The target was the archaeal signal recognition particle 19 kDa protein.

Target sequence: MRDHSKWVIWPEYLDARRSRKEGRRVPLNLAIPKPTIKEIIKSAKMLDLNPVYVEDKKYPKNWWASKGLVLVDKKASKEKILKMIAQKIRELRST

Starting nanobody, numbered sequentially along the chain: QVQLVESGGGLVQAGGSLRLSCAASGFSFSVWRMEWYRQAPGKEREGVAFIFGDGHGTRYADSVKGRFTISRDNAKNTVYLQMNSLKPEDTAVYYCNVMVITSLLRSEHYWGQGTQVTVSA

Folding the sequences together gives this model.
């Protein structure tokens, strides 16, 4: 995998339960509590970002409990893409 | 090949400080988040802290929050764990870990050999 072709999206980037010091990268008013990998994939597909899910295989006692990450096309800056995905998830949750 | 080498462990009295280092090679260091774990005798390995690849974003186990600080130097491919106000219960082997994606789009975790930290009362 060549990292310059896709952005790495960690769910924490979008998570309203996290501070910016803890890894949130979108404004709180756009963030979503407990964003799931499934929601990120669905949103990225709707935005035509060709997402790829990469599962994080479990190992003993990992309190941050990451399920993995999503790779998306670099069709815009990482910050803009994160905001677009966050907004799409908010739209999906309201329907 | 991915290699992680921890150093900086040792024997220290309670209340003291140590700084652990993890030298990394074989992957795009600045892309991937780096994690510290520890394992005390007779216990399962537990997560201590992690830091995202750009250095923005850290999280800590409740038991070490306020006492430990994780940081990284992407120019030196090194992650650090500054441990202050050490307690006997911090005694453990400390491990550095990274998850990277292989060419088959599969995640793989890599571990260092560990460095022993012993905190005497």
């Amino acid at each position: 995998m060549r990292d310059h072709s896709k952005w790495v999206i960690w769910p924490e980037y979008l998570d309203a339960r996290r501070s910016r010091k803890e890894g949130r990268r979108v404004p709180l008013n756009l963030a979503i509590p407990k964003p799931t990998i499934k929601e990120i994939i669905k949103s990225a597909k709707m935005l035509d970002l060709n997402p790829v899910y990469v599962e994080d295989k479990k190992y003993p006692k990992n309190w941050w409990a990451s399920k993995g990450l999503v790779l998306v096309d670099k069709k815009a800056s990482k910050e803009k893409i994160l905001k677009m995905i966050a907004q799409k998830i908010r739209e999906l949750r309201s329907t | 090949q991915v290699q992680l080498v921890e150093s900086g462990g040792g024997l220290v009295q309670a209340g003291g400080s140590l700084r652990l280092s993890c030298a990394a090679s074989g992957f795009s260091f600045s892309v991937w988040r780096m994690e510290w774990y520890r394992q005390a005798p007779g216990k399962e390995r537990e997560g201590v802290a992690f830091i995202f690849g750009d250095g923005h974003g850290t999280r800590y186990a409740d038991s070490v929050k306020g006492r430990f600080t994780i940081s990284r130097d992407n120019a030196k491919n090194t992650v650090y764990l500054q441990m202050n106000s050490l307690k006997p219960e911090d005694t453990a082997v400390y491990y550095c870990n990274v998850m990277v994606i292989t060419s088959l789009l599969r995640s793989e975790h890599y571990w260092g050999q560990g460095t022993q930290v012993t905190v005497s009362a």

All structures and binding effects described here were computed rather than measured.

The first trial combined F50→N in CDR2 with I101→F in CDR3, and the model expected binding to fall. Asparagine still lay against target W64, but offered its indole ring much less nonpolar surface than phenylalanine had. At position 101, the bulkier ring kept target V54 and L71 but lost L69. Either mutation could have been responsible, and the starting nanobody remained the working design.

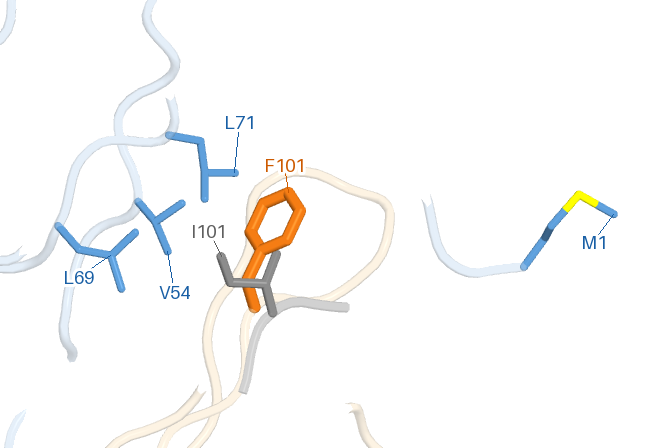
I101→F with target M1, V54, L69 and L71; the close-ups show old side chains in gray, new ones in orange and target residues in blue. Throughout, dashed lines are the polar contacts of just the one model drawn; the description keeps to bonds found in a majority of the models.

Relative to the working design, framework V48→K together with F50→V made the predicted interaction weaker. Position 48 only grazed the target before and after, while the smaller V50 rested against target W63 and W64. Binder R33 switched its salt bridge from target E12 to D56, and binder E35 and Y37 lost their hydrogen bonds to target Y59. The rearrangement suggested a poorer fit around the tryptophans, and both mutations were dropped.

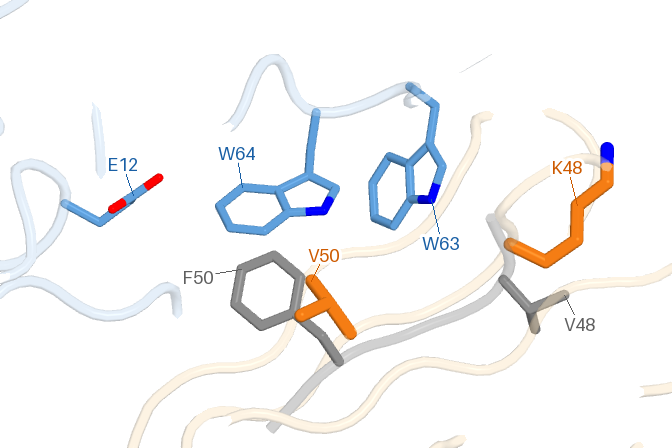
F50→V and V48→K with target E12, W63 and W64.

With F50→D and the CDR3 mutation R106→E, the binder was predicted to underperform the working design. Aspartate gained a hydrogen bond to target W64, and glutamate removed a positive charge from beside target K57. However, binder E35 and Y37 again lost their bonds to target Y59. Placing a carboxylate against a tryptophan may have cost more in shed water than the new bond repaid. Neither mutation was kept.

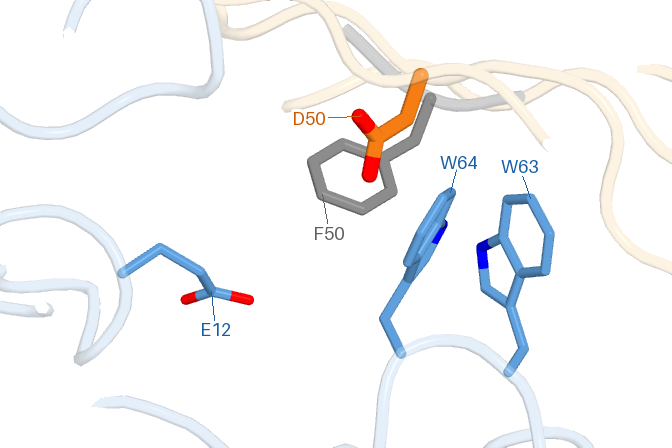
F50→D with target E12, W63 and W64.

Once R106→L and S107→G were made in CDR3, the modelled interaction was strengthened. Leucine only brushed target V54 and E55, but it removed the like-charge pairing with target K57. Where serine had hydrogen-bonded to the backbone of target E55, glycine made a backbone-to-backbone bond, perhaps letting the loop sit closer. Binder E35 and Y37 lost their bonds to target Y59 here too, so those bonds appeared dispensable. This variant became the working design.

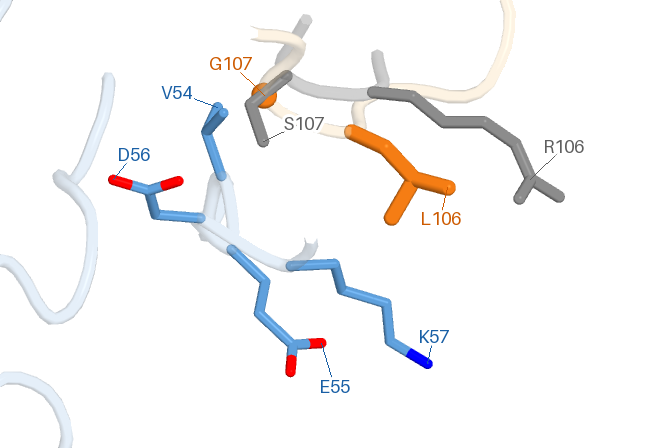
S107→G and R106→L with target V54, E55, D56 and K57.

Binding was next computed for M99→R with E108→G, both in CDR3, and the pair hurt it badly. Methionine had packed against target D56 and L69, whereas arginine only hydrogen-bonded to the backbone of target E55. Position 108 lost its faint contact with target K58, and binder H109 stopped packing on target D56. Lost packing was a plausible cause, though this trial could not separate the mutations. Both were discarded.

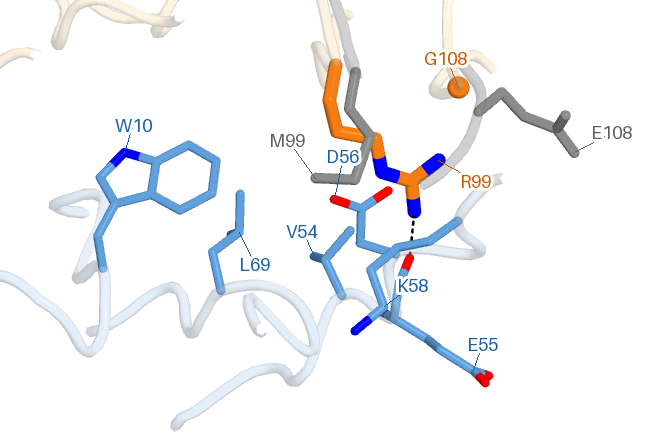
M99→R and E108→G with target W10, V54, E55, D56, K58 and L69.

For F52→Y in CDR2 with I101→T, the predicted verdict was beneficial. Tyrosine kept the ring's packing against target W10, Y13 and G23, and replaced simple contact with target E12 by a hydrogen bond. A hydroxyl plausibly suited this border between aromatic and acidic side chains. The smaller T101 held on to target V54 but gave up L71. Neither mutation was tested alone, and both entered the working design.

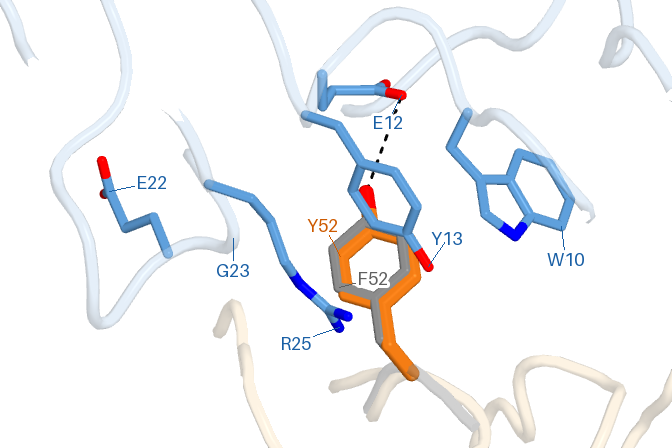
F52→Y with target W10, E12, Y13, E22, G23 and R25.

For the framework mutation G47→V, the model expected binding to fall sharply. Glycine had hydrogen-bonded through its backbone to target W63. Valine lost that bond and pressed against target N62 and W64, while binder E35 and Y37 came away from W64. Binder D54 gained polar contacts with target Y13 and K78, apparently without compensating. The added side chain probably took up room that the target's loop needed, and glycine stayed.

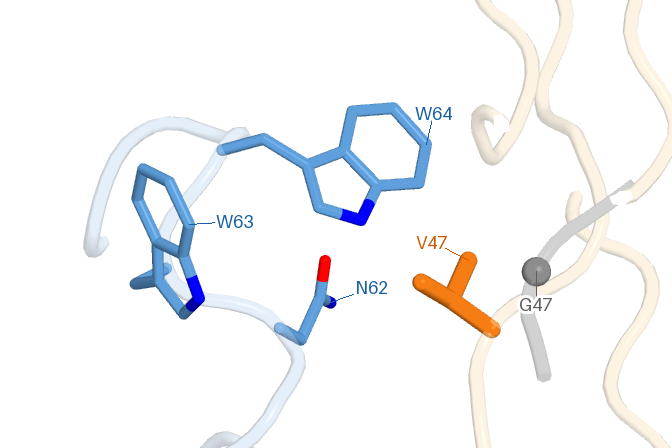
G47→V with target N62, W63 and W64.

Compared with the working design, F50→L plus L106→F made the computed interaction weaker. Position 50 still packed on target W64, and position 106 on target K57, where the leucine had by then settled. The losses were indirect: binder G47 and R59 lost contacts with target W63, and binder H56 lost its backbone hydrogen bond to target R25. The pair was dropped. Every replacement of F50 had come with a second mutation, so a preference for its aromatic ring remained an inference.

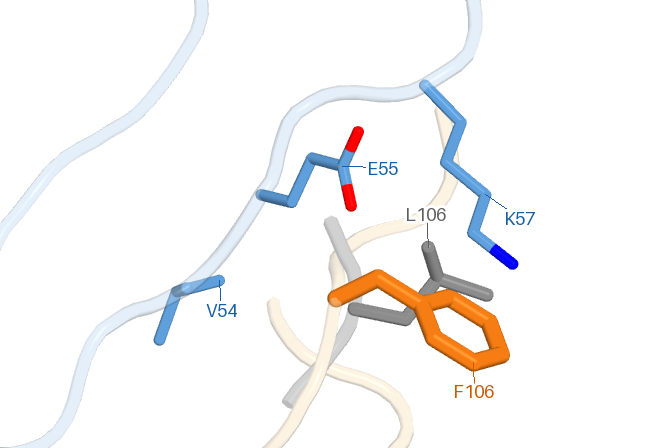
L106→F with target V54, E55 and K57.

With the reversion G107→S, the binder was expected to fall far short of the working design. Serine still bonded to the backbone of target E55, but the backbone-to-backbone pairing disappeared. Binder R59 also lost target R18, and binder W111 shifted from target P60 to Y59. This trial isolated the value of G107, which was retained, and suggested that it had contributed to the earlier gain with R106→L. Glycine may have allowed a backbone shape that serine could not easily adopt.

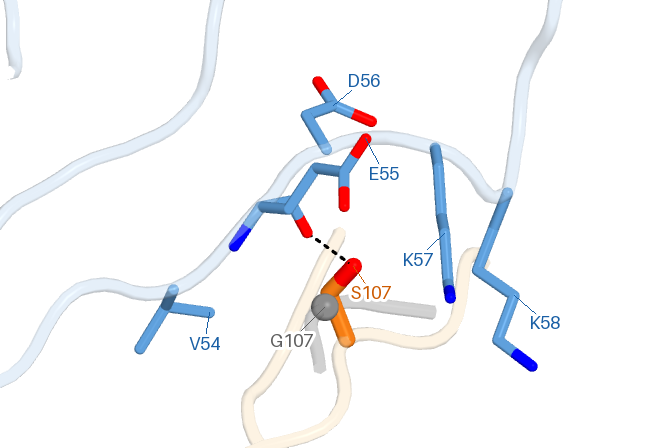
G107→S with target V54, E55, D56, K57 and K58.

Once S28→Y in CDR1 and L105→R in CDR3 were made, the predicted interaction was undermined. Serine had packed against target R2 and hydrogen-bonded to its backbone, and leucine had lightly touched target Y53, V54 and E55. Neither larger replacement found a lasting partner, and binder Y37 and W111 lost target P60. Small peripheral contacts seemed to have been surrendered for little return, and the working design stood.

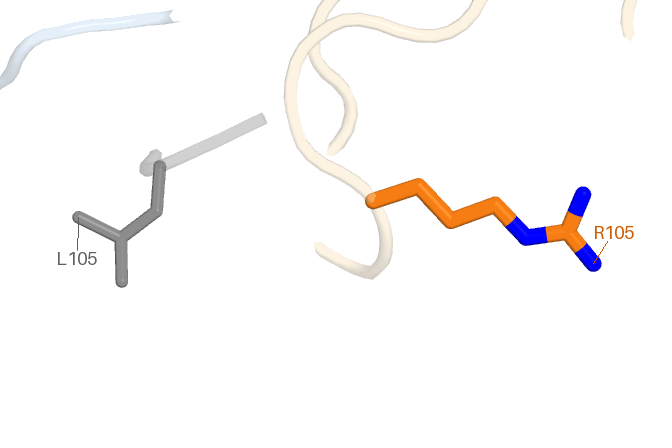
L105→R, with the old binder laid onto the new pose and no target residue close enough to be drawn.

M99→R was then evaluated alone, and it severely hurt predicted binding. Methionine had lain against target W10, D56 and L69. The arginine variant could not be placed reliably on the target, so its contacts were unknown. Although a nearby aspartate might seem to invite a positive charge, the site appeared to prefer a flexible nonpolar side chain. Methionine was kept, and E108→G was evidently not needed to explain the earlier loss.

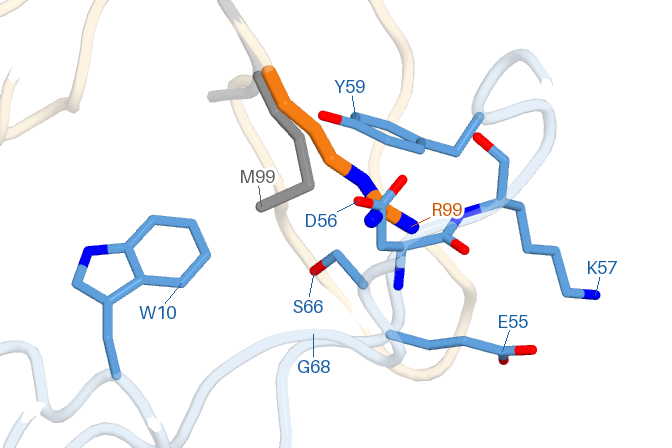
M99→R laid onto the earlier design's pose, with target W10, E55, D56, K57, Y59, S66 and G68.

The computed verdict on S30→L in CDR1 with G47→P was strongly detrimental. Position 30 made no consistent contact in either form. Proline lay against target N62, W63 and W64, but the backbone hydrogen bond to W63 was gone, as was binder Y37's packing on W64. Proline adds bulk, restricts the backbone and has no amide hydrogen, which made it the likelier cause given the valine result. Neither mutation was carried forward.

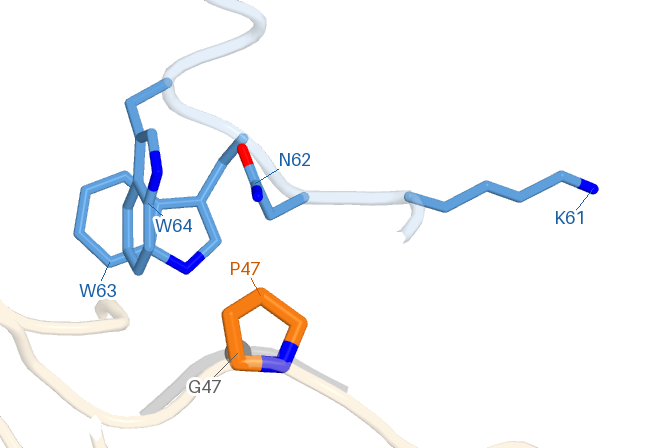
G47→P with target K61, N62, W63 and W64.

For L104→F in CDR3, the model expected binding to hold about level. Leucine had made no persistent contact, and phenylalanine merely skimmed target V52 and Y53. The position probably lay too far out for a larger hydrophobic group to matter, and the working design kept its leucine.

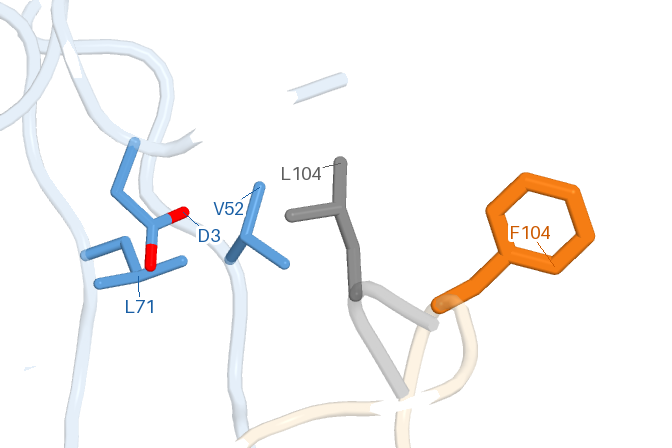
L104→F with target D3, V52 and L71.

Relative to the working design, framework A49→L made the modelled interaction weaker. Alanine had been marginally in touch with target W64, and leucine added only a glancing contact with target W63. Binder H56 lost its backbone bond to target R25. Extra bulk between binder G47 and F50 may have disturbed the framework, though the contacts did not establish this. Alanine was retained.

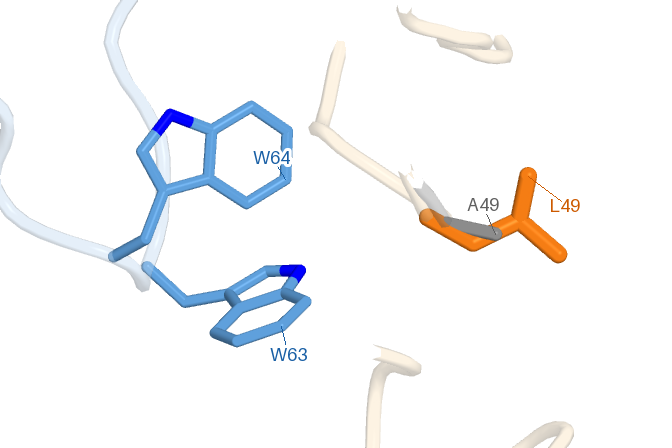
A49→L with target W63 and W64.

With V100→K in CDR3, the binder was predicted to outbind the working design. Neither valine nor lysine made steady contact with the target. Elsewhere, binder W32 gained packing on target V8 and binder E46 on target K61, while binder Y37 and W111 lost target P60. The effect was presumably indirect, perhaps through the shape of the loop, and the contacts did not fully explain it. K100 joined the working design.

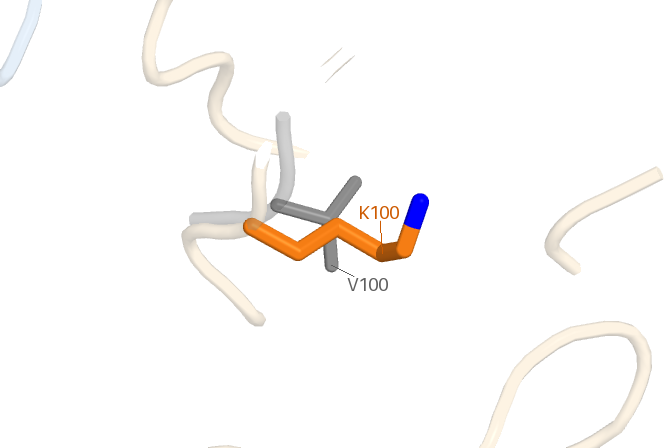
V100→K, with no target residue close enough to be drawn.

Once M99→R was made in this new background, the predicted interaction was heavily undermined. Methionine had packed on target W10 and D56, and the arginine variant again yielded no trustworthy placement. The neighboring lysine had not made the site any more receptive to arginine, and M99 stayed.

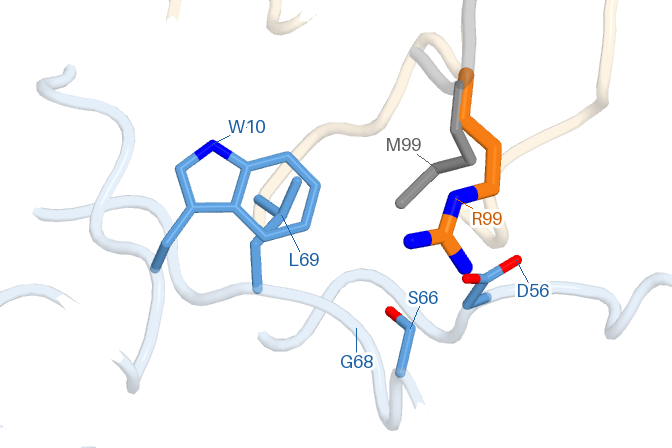
M99→R laid onto the earlier design's pose, with target W10, D56, S66, G68 and L69.

Binding was computed for G47→L with the CDR2 mutation D54→E, and the combination hurt it greatly. Leucine kept the backbone bond to target W63 and packed on W63 and W64. However, it lost glycine's backbone-to-backbone bond with target K61, while binder E35 lost target W64 and binder E46 lost target K61. E54 preserved the salt bridge to target R25 and added one to K78. Since all three substitutions at position 47 had fared poorly, even with the W63 bond intact, crowding was the most consistent explanation. Both mutations were dropped.

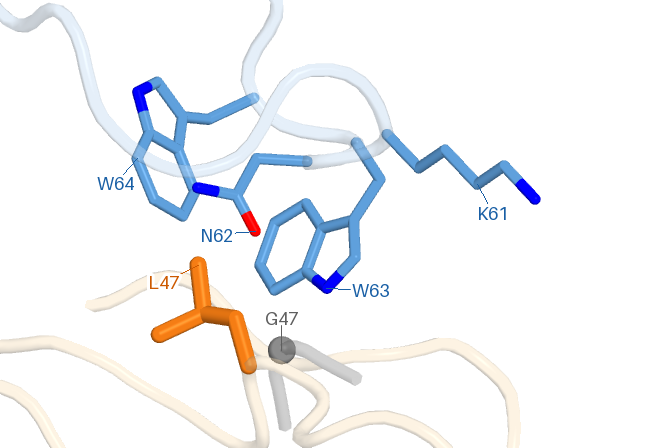
G47→L with target K61, N62, W63 and W64.

The best design overall carried F52→Y, V100→K, I101→T, R106→L and S107→G. It was predicted to bind far better than the starting nanobody, with a confidently modelled interface.

Final sequence: QVQLVESGGGLVQAGGSLRLSCAASGFSFSVWRMEWYRQAPGKEREGVAFIYGDGHGTRYADSVKGRFTISRDNAKNTVYLQMNSLKPEDTAVYYCNVMKTTSLLLGEHYWGQGTQVTVSA

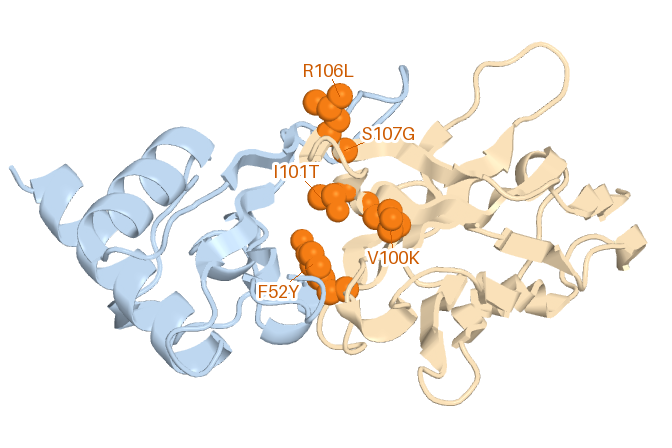
The whole final complex, with the target in pale blue, the binder in pale orange and side chains that differ from the start as orange spheres.

The predictions favored a binder that left room for the target loop from K61 to W64. That meant glycine at binder position 47, alanine at 49 and probably an aromatic ring at 50, with binder E35, Y37, R59 and A61 surrounding the two tryptophans. Around target W10, they favored methionine at binder position 99 and, as part of a pair with T101, tyrosine at 52 bonding to target E12. Binder D54 and R59 supplied salt bridges to target R25 and E12, while binder T58 and H109 hydrogen-bonded to target K21 and D56, though none was tested alone.

In CDR3, the predictions favored glycine at 107 for backbone pairing with target E55, lysine at 100 for reasons that remained unclear and, more tentatively, leucine at 106 near target K57. The changes to avoid most were added bulk at binder position 47, arginine at 99 and serine at 107. Extra contacts did not make up for crowding or lost backbone pairing in these models.